The target was the ricin B-type lectin domain of polypeptide N-acetylgalactosaminyltransferase 11 from Xenopus tropicalis.

Target sequence: RPKILQRGRLINMQTNRCLVAQGHPSQKGGLVVAKECDYNDSEQVWSYNEEHELILSNLLCLDMSETRSSDPPRLMKCHGSGGSQQWVFGKSNRLYQVSVGQCLKLVDPMSRKGYVSMAICDGSPSQQWHLE

Starting minibinder sequence: MEVRGEITAMDRDTPAPQVQIRDDRTGEALDAYISEDDLARVQKGDRLTFELRDAPGRFHPVVERVRR

In silico complex, binder last:
């Protein structure tokens, strides 16, 4: 029931790629990667709500669990308890994860794999994201 | 434990101040949480000795002390 503040594709501003599920968006524990945007694919759309959750395709939340490596974030059932599922957009277009205290980064803009990780927030182009 | 290394990245402006340290011995980087007080006394490129403490339940160790 949290109010949706914004819906859109989560775009890496360095590459104009969309953050999407690596596999099926309903797969718990699945990775996310930055791939070419497909504006005919509604499963690439995120909802950002007032609990600061990022929900892919109205299915799963982007999550940084303390029981896993700090790299990378994964799709998990939305729990509504904050922390590991709280994401904050900020200055320099950063996307900040509250529990790890780091920013989402596209690891290698030249790789078609599109892997992402968490990194110390430094405002670099690879850490710049826009919900549109 | 102790790491002698260079500060290669810093976060001064989020709620969780951190540094990245490149270990002189291994060439590998590690991230660590750091107090605002210690962070104010260091700069990117500084080569220092960091006393680190494992922090159960957190993603990275914590800098307990910075020495020249």
């Amino acid at each position: 029931r949290p109010k949706i503040l914004q819906r859109g594709r989560l775009i890496n501003m360095q590459t104009n790629r969309c953050l999407v599920a690596q596999g099926h968006p309903s797969q718990k524990g699945g990775l996310v990667v930055a791939k070419e945007c497909d504006y005919n694919d509604s499963e690439q759309v995120w909802s950002y709500n007032e609990e600061h959750e990022l929900i892919l395709s109205n299915l799963l939340c982007l999550d940084m669990s303390e029981t896993r490596s700090s790299d990378p974030p994964r799709l998990m059932k939305c729990h509504g308890s904050g922390g590991s599922q709280q994401w904050v957009f900020g200055k320099s277009n950063r996307l900040y994860q509250v529990s790890v205290g780091q920013c989402l980064k596209l690891v290698d803009p030249m790789s078609r794999k599109g892997y992402v990780s968490m990194a110390i927030c430094d405002g670099s182009p690879s850490q710049q994201w826009h919900l549109e | 434990m102790e790491v002698r290394g260079e500060i290669t990245a810093m976060d001064r402006d989020t709620p969780a101040p951190q540094v990245q340290i490149r270990d002189d011995r291994t060439g590998e980087a590690l991230d660590a949480y750091i107090s605002e007080d210690d962070l104010a006394r260091v700069q990117k490129g500084d080569r220092l000795t960091f006393e680190l403490r494992d922090a159960p339940g957190r993603f990275h160790p914590v800098v307990e002390r910075v020495r020249r």

All structures and binding outcomes described here were computed, not measured.

The first trial changed Asp31 to Asn in the binder's third strand, where the aspartate hydrogen-bonded to target Gln102 and rested against Ile120. Predicted binding was weaker, and Asp31 stayed. The variant could not be placed reliably on the target. Since the two side chains are nearly the same shape, the carboxylate itself probably mattered, perhaps as a better hydrogen-bond acceptor.

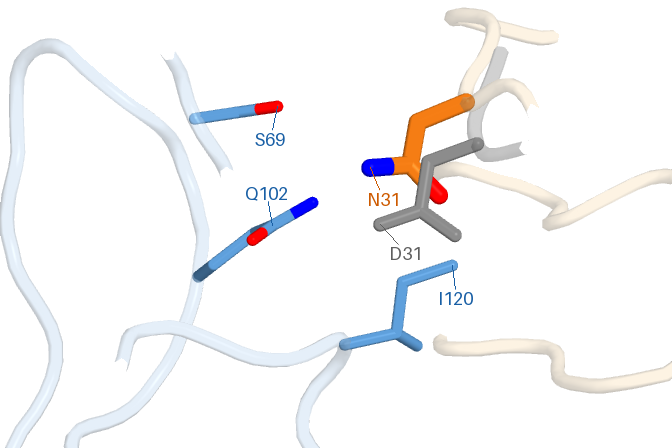
Asp31 to Asn, with the old side chain gray, the new one orange, and target Ser69, Gln102 and Ile120 blue. Throughout, dashed lines are the polar contacts of just the one model drawn; the text goes by what most predictions agree on, which may be fewer bonds.

Trial 2 changed Lys44 to Arg at a binder loop position with no consistent target contact. Predicted binding was about the same, and the mutation was dropped. Arginine found no steady partner either.

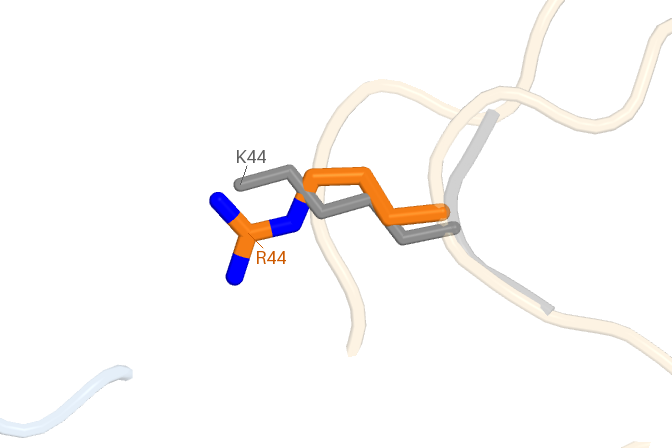
Lys44 to Arg, with no target residue near enough to draw.

Trial 3 changed Asp23 to Asn in the binder's second strand, another site without a lasting target contact. This made little difference to predicted binding, so Asp23 remained. Asparagine also stayed out of the interface, which probably explains why this charge was dispensable.

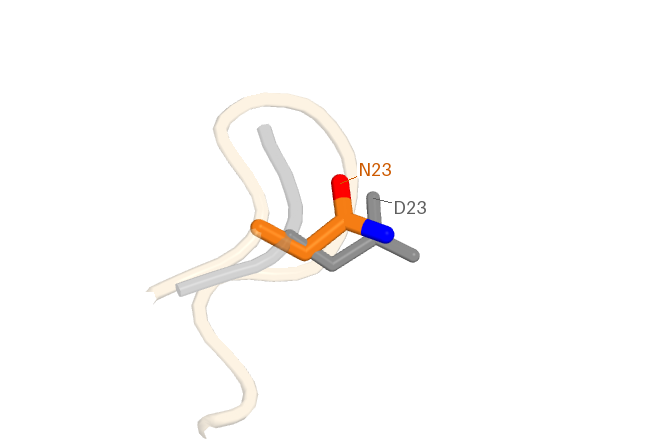
Asp23 to Asn, with no target residue in range.

In trial 4, the mutation was Asp11 to Lys in the binder's first strand, where the aspartate grazed target Gly101, Ile120 and Cys121. The variant had weaker predicted binding and was discarded. No dependable binding arrangement emerged, but a long, positive side chain may have been a poor match for this uncharged patch.

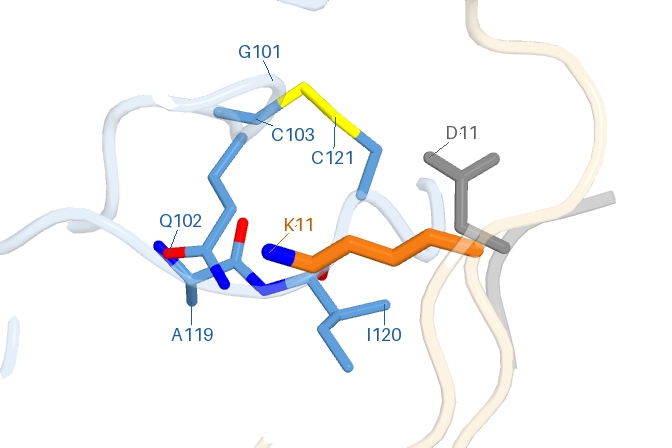
Asp11 to Lys, laid onto the earlier design's pose near target Gly101, Ile120 and Cys121.

Trial 5 changed Gln18 to Tyr in the binder's second strand. The glutamine hydrogen-bonded to the target backbone at Val100 and Gly101 and to Gln102, while lying against Gln102 and Ile120. Predicted binding weakened, and Gln18 was retained. The variant's position on the target was uncertain. A rigid, bulky ring probably could not replace an amide that both donates and accepts hydrogen bonds.

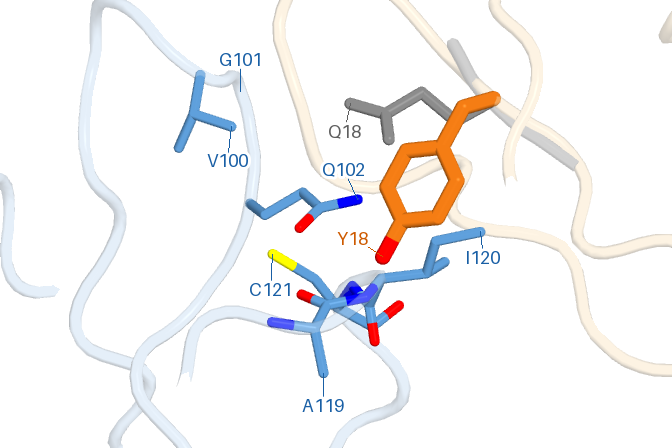
Gln18 to Tyr, laid onto the earlier design's pose beside target Val100, Gly101, Gln102 and Ile120.

Trial 6 changed Thr14 to Phe in a binder loop, where threonine sat against target Tyr96 and Cys121. Binding was predicted to be weaker, leaving the starting sequence as the best design so far. The complex could not be modelled with confidence, possibly because the ring was too large for the space threonine occupied.

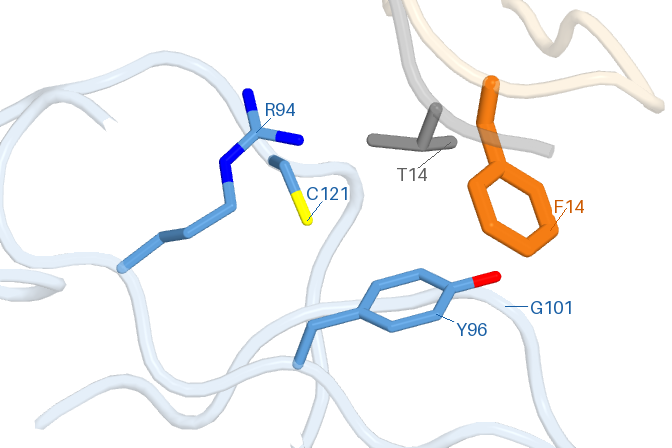
Thr14 to Phe, with target Arg94, Tyr96, Gly101 and Cys121.

Trial 7 changed His60 to Phe in another binder loop, where histidine hydrogen-bonded to target Gln102. Predicted binding became stronger, and this variant became the best design so far. Phenylalanine packed against target Ser69, Val100 and Gln102. Covering that surface with a nonpolar ring was apparently worth more than the hydrogen bond it replaced.

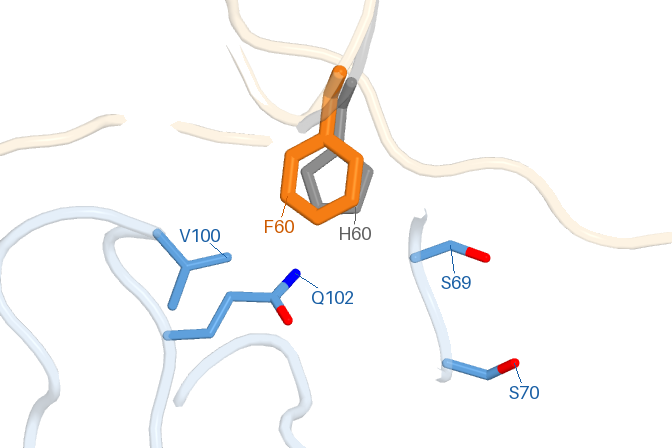
His60 to Phe, with target Ser69, Val100 and Gln102.

With Phe60 in place, trial 8 changed Arg58 to Lys in the same binder loop. The arginine had no steady target partner. Predicted binding hardly moved, and Arg58 stayed. Lysine brushed target Arg68, presumably too lightly to matter.

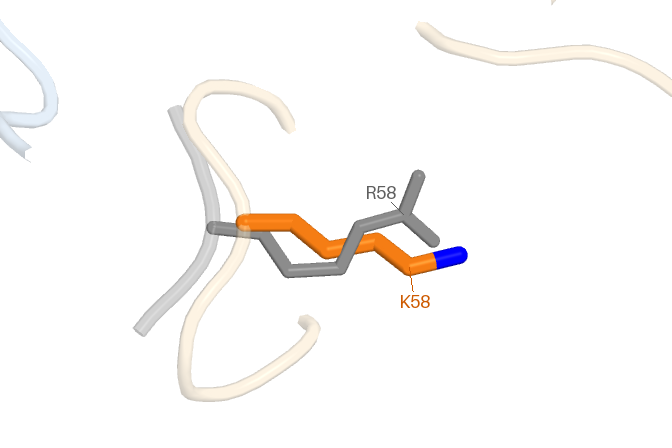
Arg58 to Lys, with no target residue close enough to show.

Trial 9 changed Ala16 to Ser at a binder loop position that lightly touched target Tyr96 and Gly101. The result was stronger predicted binding, so Ser16 joined Phe60 in the best design so far. Serine made the same faint contacts. Elsewhere, binder Asp13 lost its salt bridge to target Arg94, and binder Tyr33 lost its hydrogen bond to the backbone of target Val100. These contacts do not explain the gain.

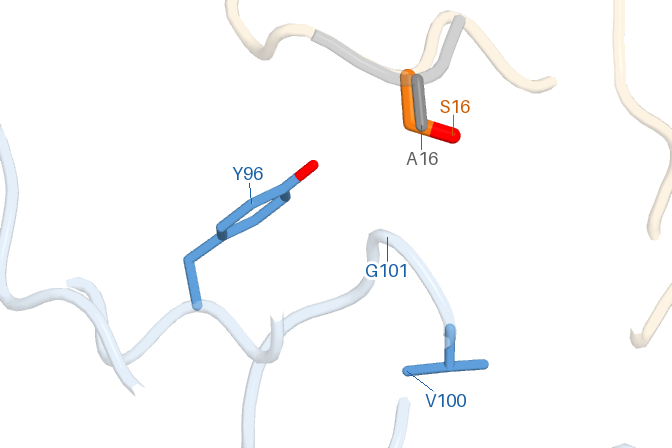
Ala16 to Ser, with target Tyr96, Val100 and Gly101.

Trial 10 repeated Arg58 to Lys in the updated binder, where the arginine now skimmed target Thr67. Predicted binding was essentially unchanged, and the mutation was set aside. Lysine held no consistent contact, suggesting that this position contributed little directly.

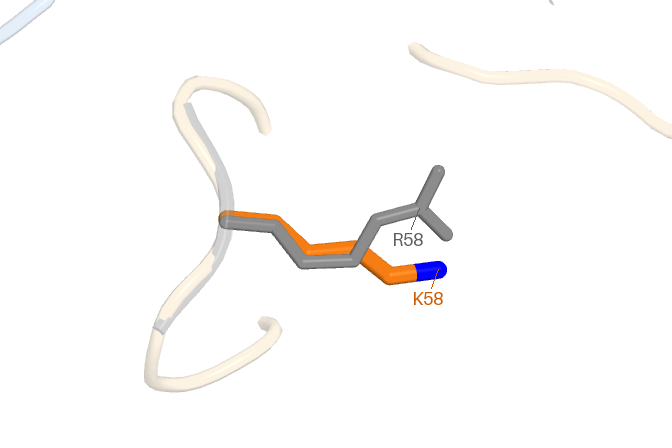
Arg58 to Lys in the Ser16 design, with no target residue near enough to draw.

Trial 11 changed binder Asp11 to Asn. The aspartate still made only glancing contact with target Gly101, Ile120 and Cys121. Predicted binding strengthened, and Asn11 was carried forward with Ser16 and Phe60. Asparagine settled against target Ile120 and Cys121, and the backbone of binder Asp13 gained a hydrogen bond to target Arg94. Removing the charge while keeping the size probably made it easier to approach this nonpolar surface.

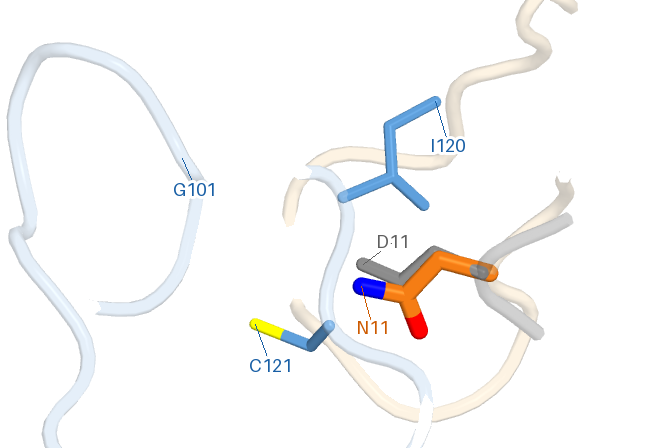
Asp11 to Asn, with target Gly101, Ile120 and Cys121.

In trial 12, the mutation was Asp13 to Glu, at the binder loop residue whose backbone now bonded to target Arg94. Predicted binding was far weaker, and Asp13 was kept. Glutamate lay against target Lys91 and formed salt bridges with Lys91 and Arg94, but the backbone hydrogen bond was gone. Exposed salt bridges often yield little energy, and these may not have repaid a disturbance of the loop.

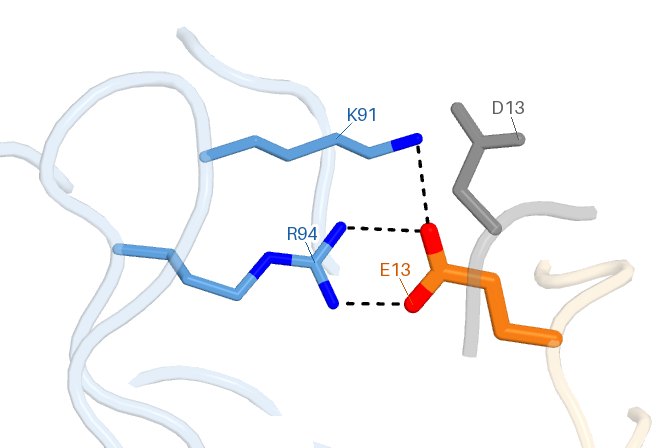
Asp13 to Glu, with target Lys91 and Arg94.

Trial 13 returned to Thr14 to Phe, with the binder's threonine still resting on target Tyr96 and Cys121. Compared with the best design so far, the variant was predicted to bind much more weakly and was rejected. The ring reached target Gly90, Arg94, Tyr96, Cys103 and Cys121. However, binder Asn11 lost its packing against target Cys121, and binder Asp13 traded its backbone hydrogen bond to Arg94 for simple packing. The larger residue seems to have gained contacts at its neighbours' expense.

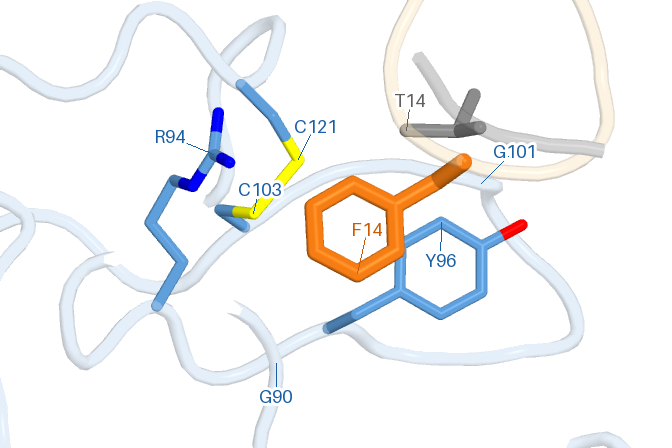
Thr14 to Phe, with target Gly90, Arg94, Tyr96, Cys103 and Cys121.

Trial 14 changed Phe59 to Leu. This binder loop residue spread its ring across target Met64, Glu66, Thr67, Ser99 and Val100. Much weaker predicted binding followed, and Phe59 remained. Leucine reached only target Thr67 and Val100, which suggests that the site needed the breadth of an aromatic ring as well as a nonpolar surface.

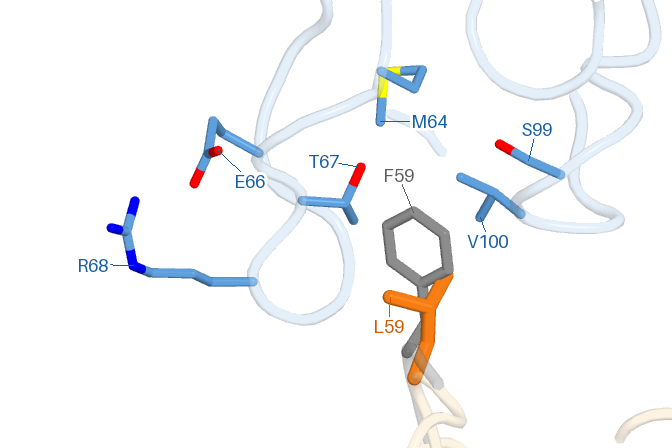
Phe59 to Leu, with target Met64, Glu66, Thr67, Ser99 and Val100.

Trial 15 changed binder Phe59 to Tyr, starting from those same ring contacts. Predicted binding stayed about level, so phenylalanine was retained. Tyrosine preserved the packing against target Glu66, Thr67, Ser99 and Val100, and hydrogen-bonded to Ser99 and the backbone of Met64. The new bonds may only have offset the cost of stripping water from the hydroxyl.

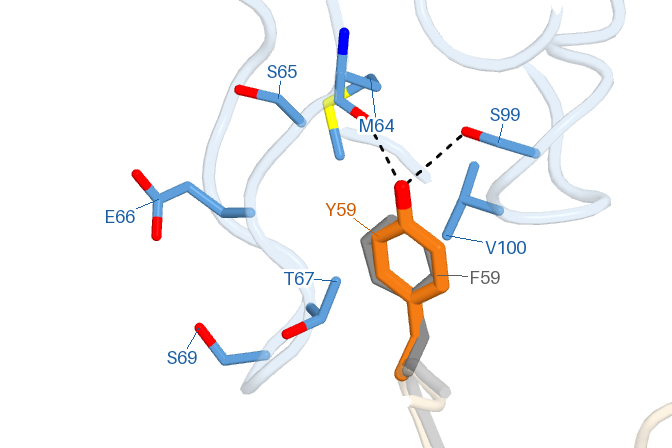
Phe59 to Tyr, with target Met64, Glu66, Thr67, Ser99 and Val100.

Trial 16 changed binder Asn11 to Ile, where asparagine lay against target Ile120 and Cys121. Predicted binding weakened sharply, and Asn11 stayed. The variant had no reliable placement on the target. Although isoleucine is nonpolar like this patch, its branching near the backbone may have fitted poorly, or the polar amide may have helped shape the adjoining binder loop.

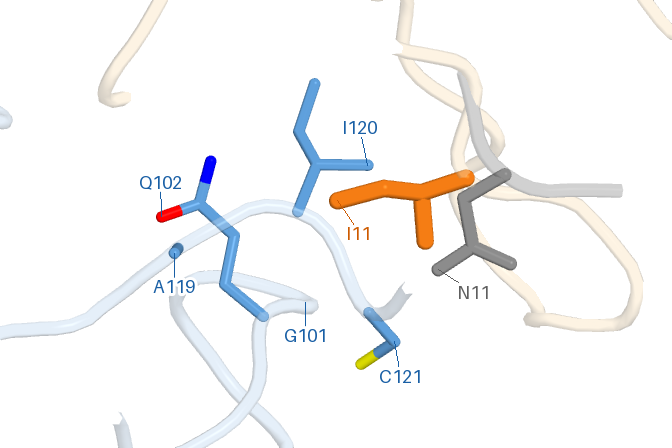
Asn11 to Ile, laid onto the earlier design's pose near target Gly101, Ile120 and Cys121.

Trial 17 changed binder Phe60 to Tyr, at the ring that covered target Ser69, Val100 and Gln102. Predicted binding was far weaker, and the mutation was not kept. Tyrosine still touched target Val100 and Gln102 and added a hydrogen bond to Gln102, but lost Ser69. Histidine had also bonded to Gln102 without packing against Ser69, so close nonpolar packing probably suited this site better than a polar group.

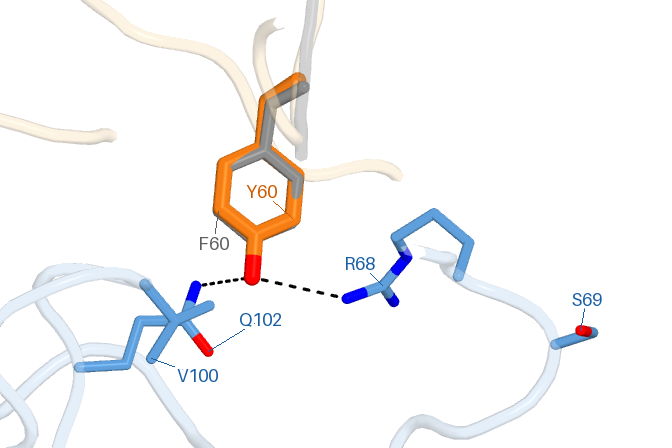
Phe60 to Tyr, with target Arg68, Ser69, Val100 and Gln102.

The best design overall came from trial 11 and combined Asp11 to Asn, Ala16 to Ser and His60 to Phe. Its predicted binding was far stronger than that of the starting design, and its interface was modelled with confidence.

Final sequence: MEVRGEITAMNRDTPSPQVQIRDDRTGEALDAYISEDDLARVQKGDRLTFELRDAPGRFFPVVERVRR

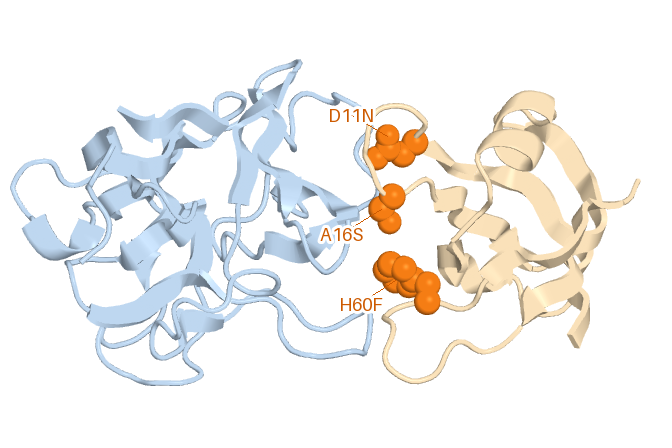
The final complex, with the target pale blue, the binder pale orange, and binder Asn11, Ser16 and Phe60 side chains as orange spheres.

For this target, the predictions favored a binder with adjacent aromatic rings against target Val100. Binder position 59 accepted Phe or Tyr to span the surface from target Met64 to Ser99, whereas position 60 did best with nonpolar Phe against target Ser69 and Gln102. Binder Gln18 and Asp31 supplied the polar part of the interface, with an amide bonding to the target backbone at Val100 and Gly101, and both residues bonding to Gln102.

Around target Tyr96, Ile120 and Cys121, the favored design used compact side chains: neutral, polar Asn11 and small Thr14, supported by Ala9 and Pro15, which were never varied. Binder Asp13 held target Arg94 through its backbone, and Ser16 helped for reasons that remained unclear. In the binder, the predictions argued against Lys or Ile at 11, a longer acid at 13, bulky rings at 14 and 18, a neutral amide at 31, Leu at 59 and a polar ring at 60. Extra contacts were no guarantee of stronger predicted binding, particularly when existing ones were lost in exchange.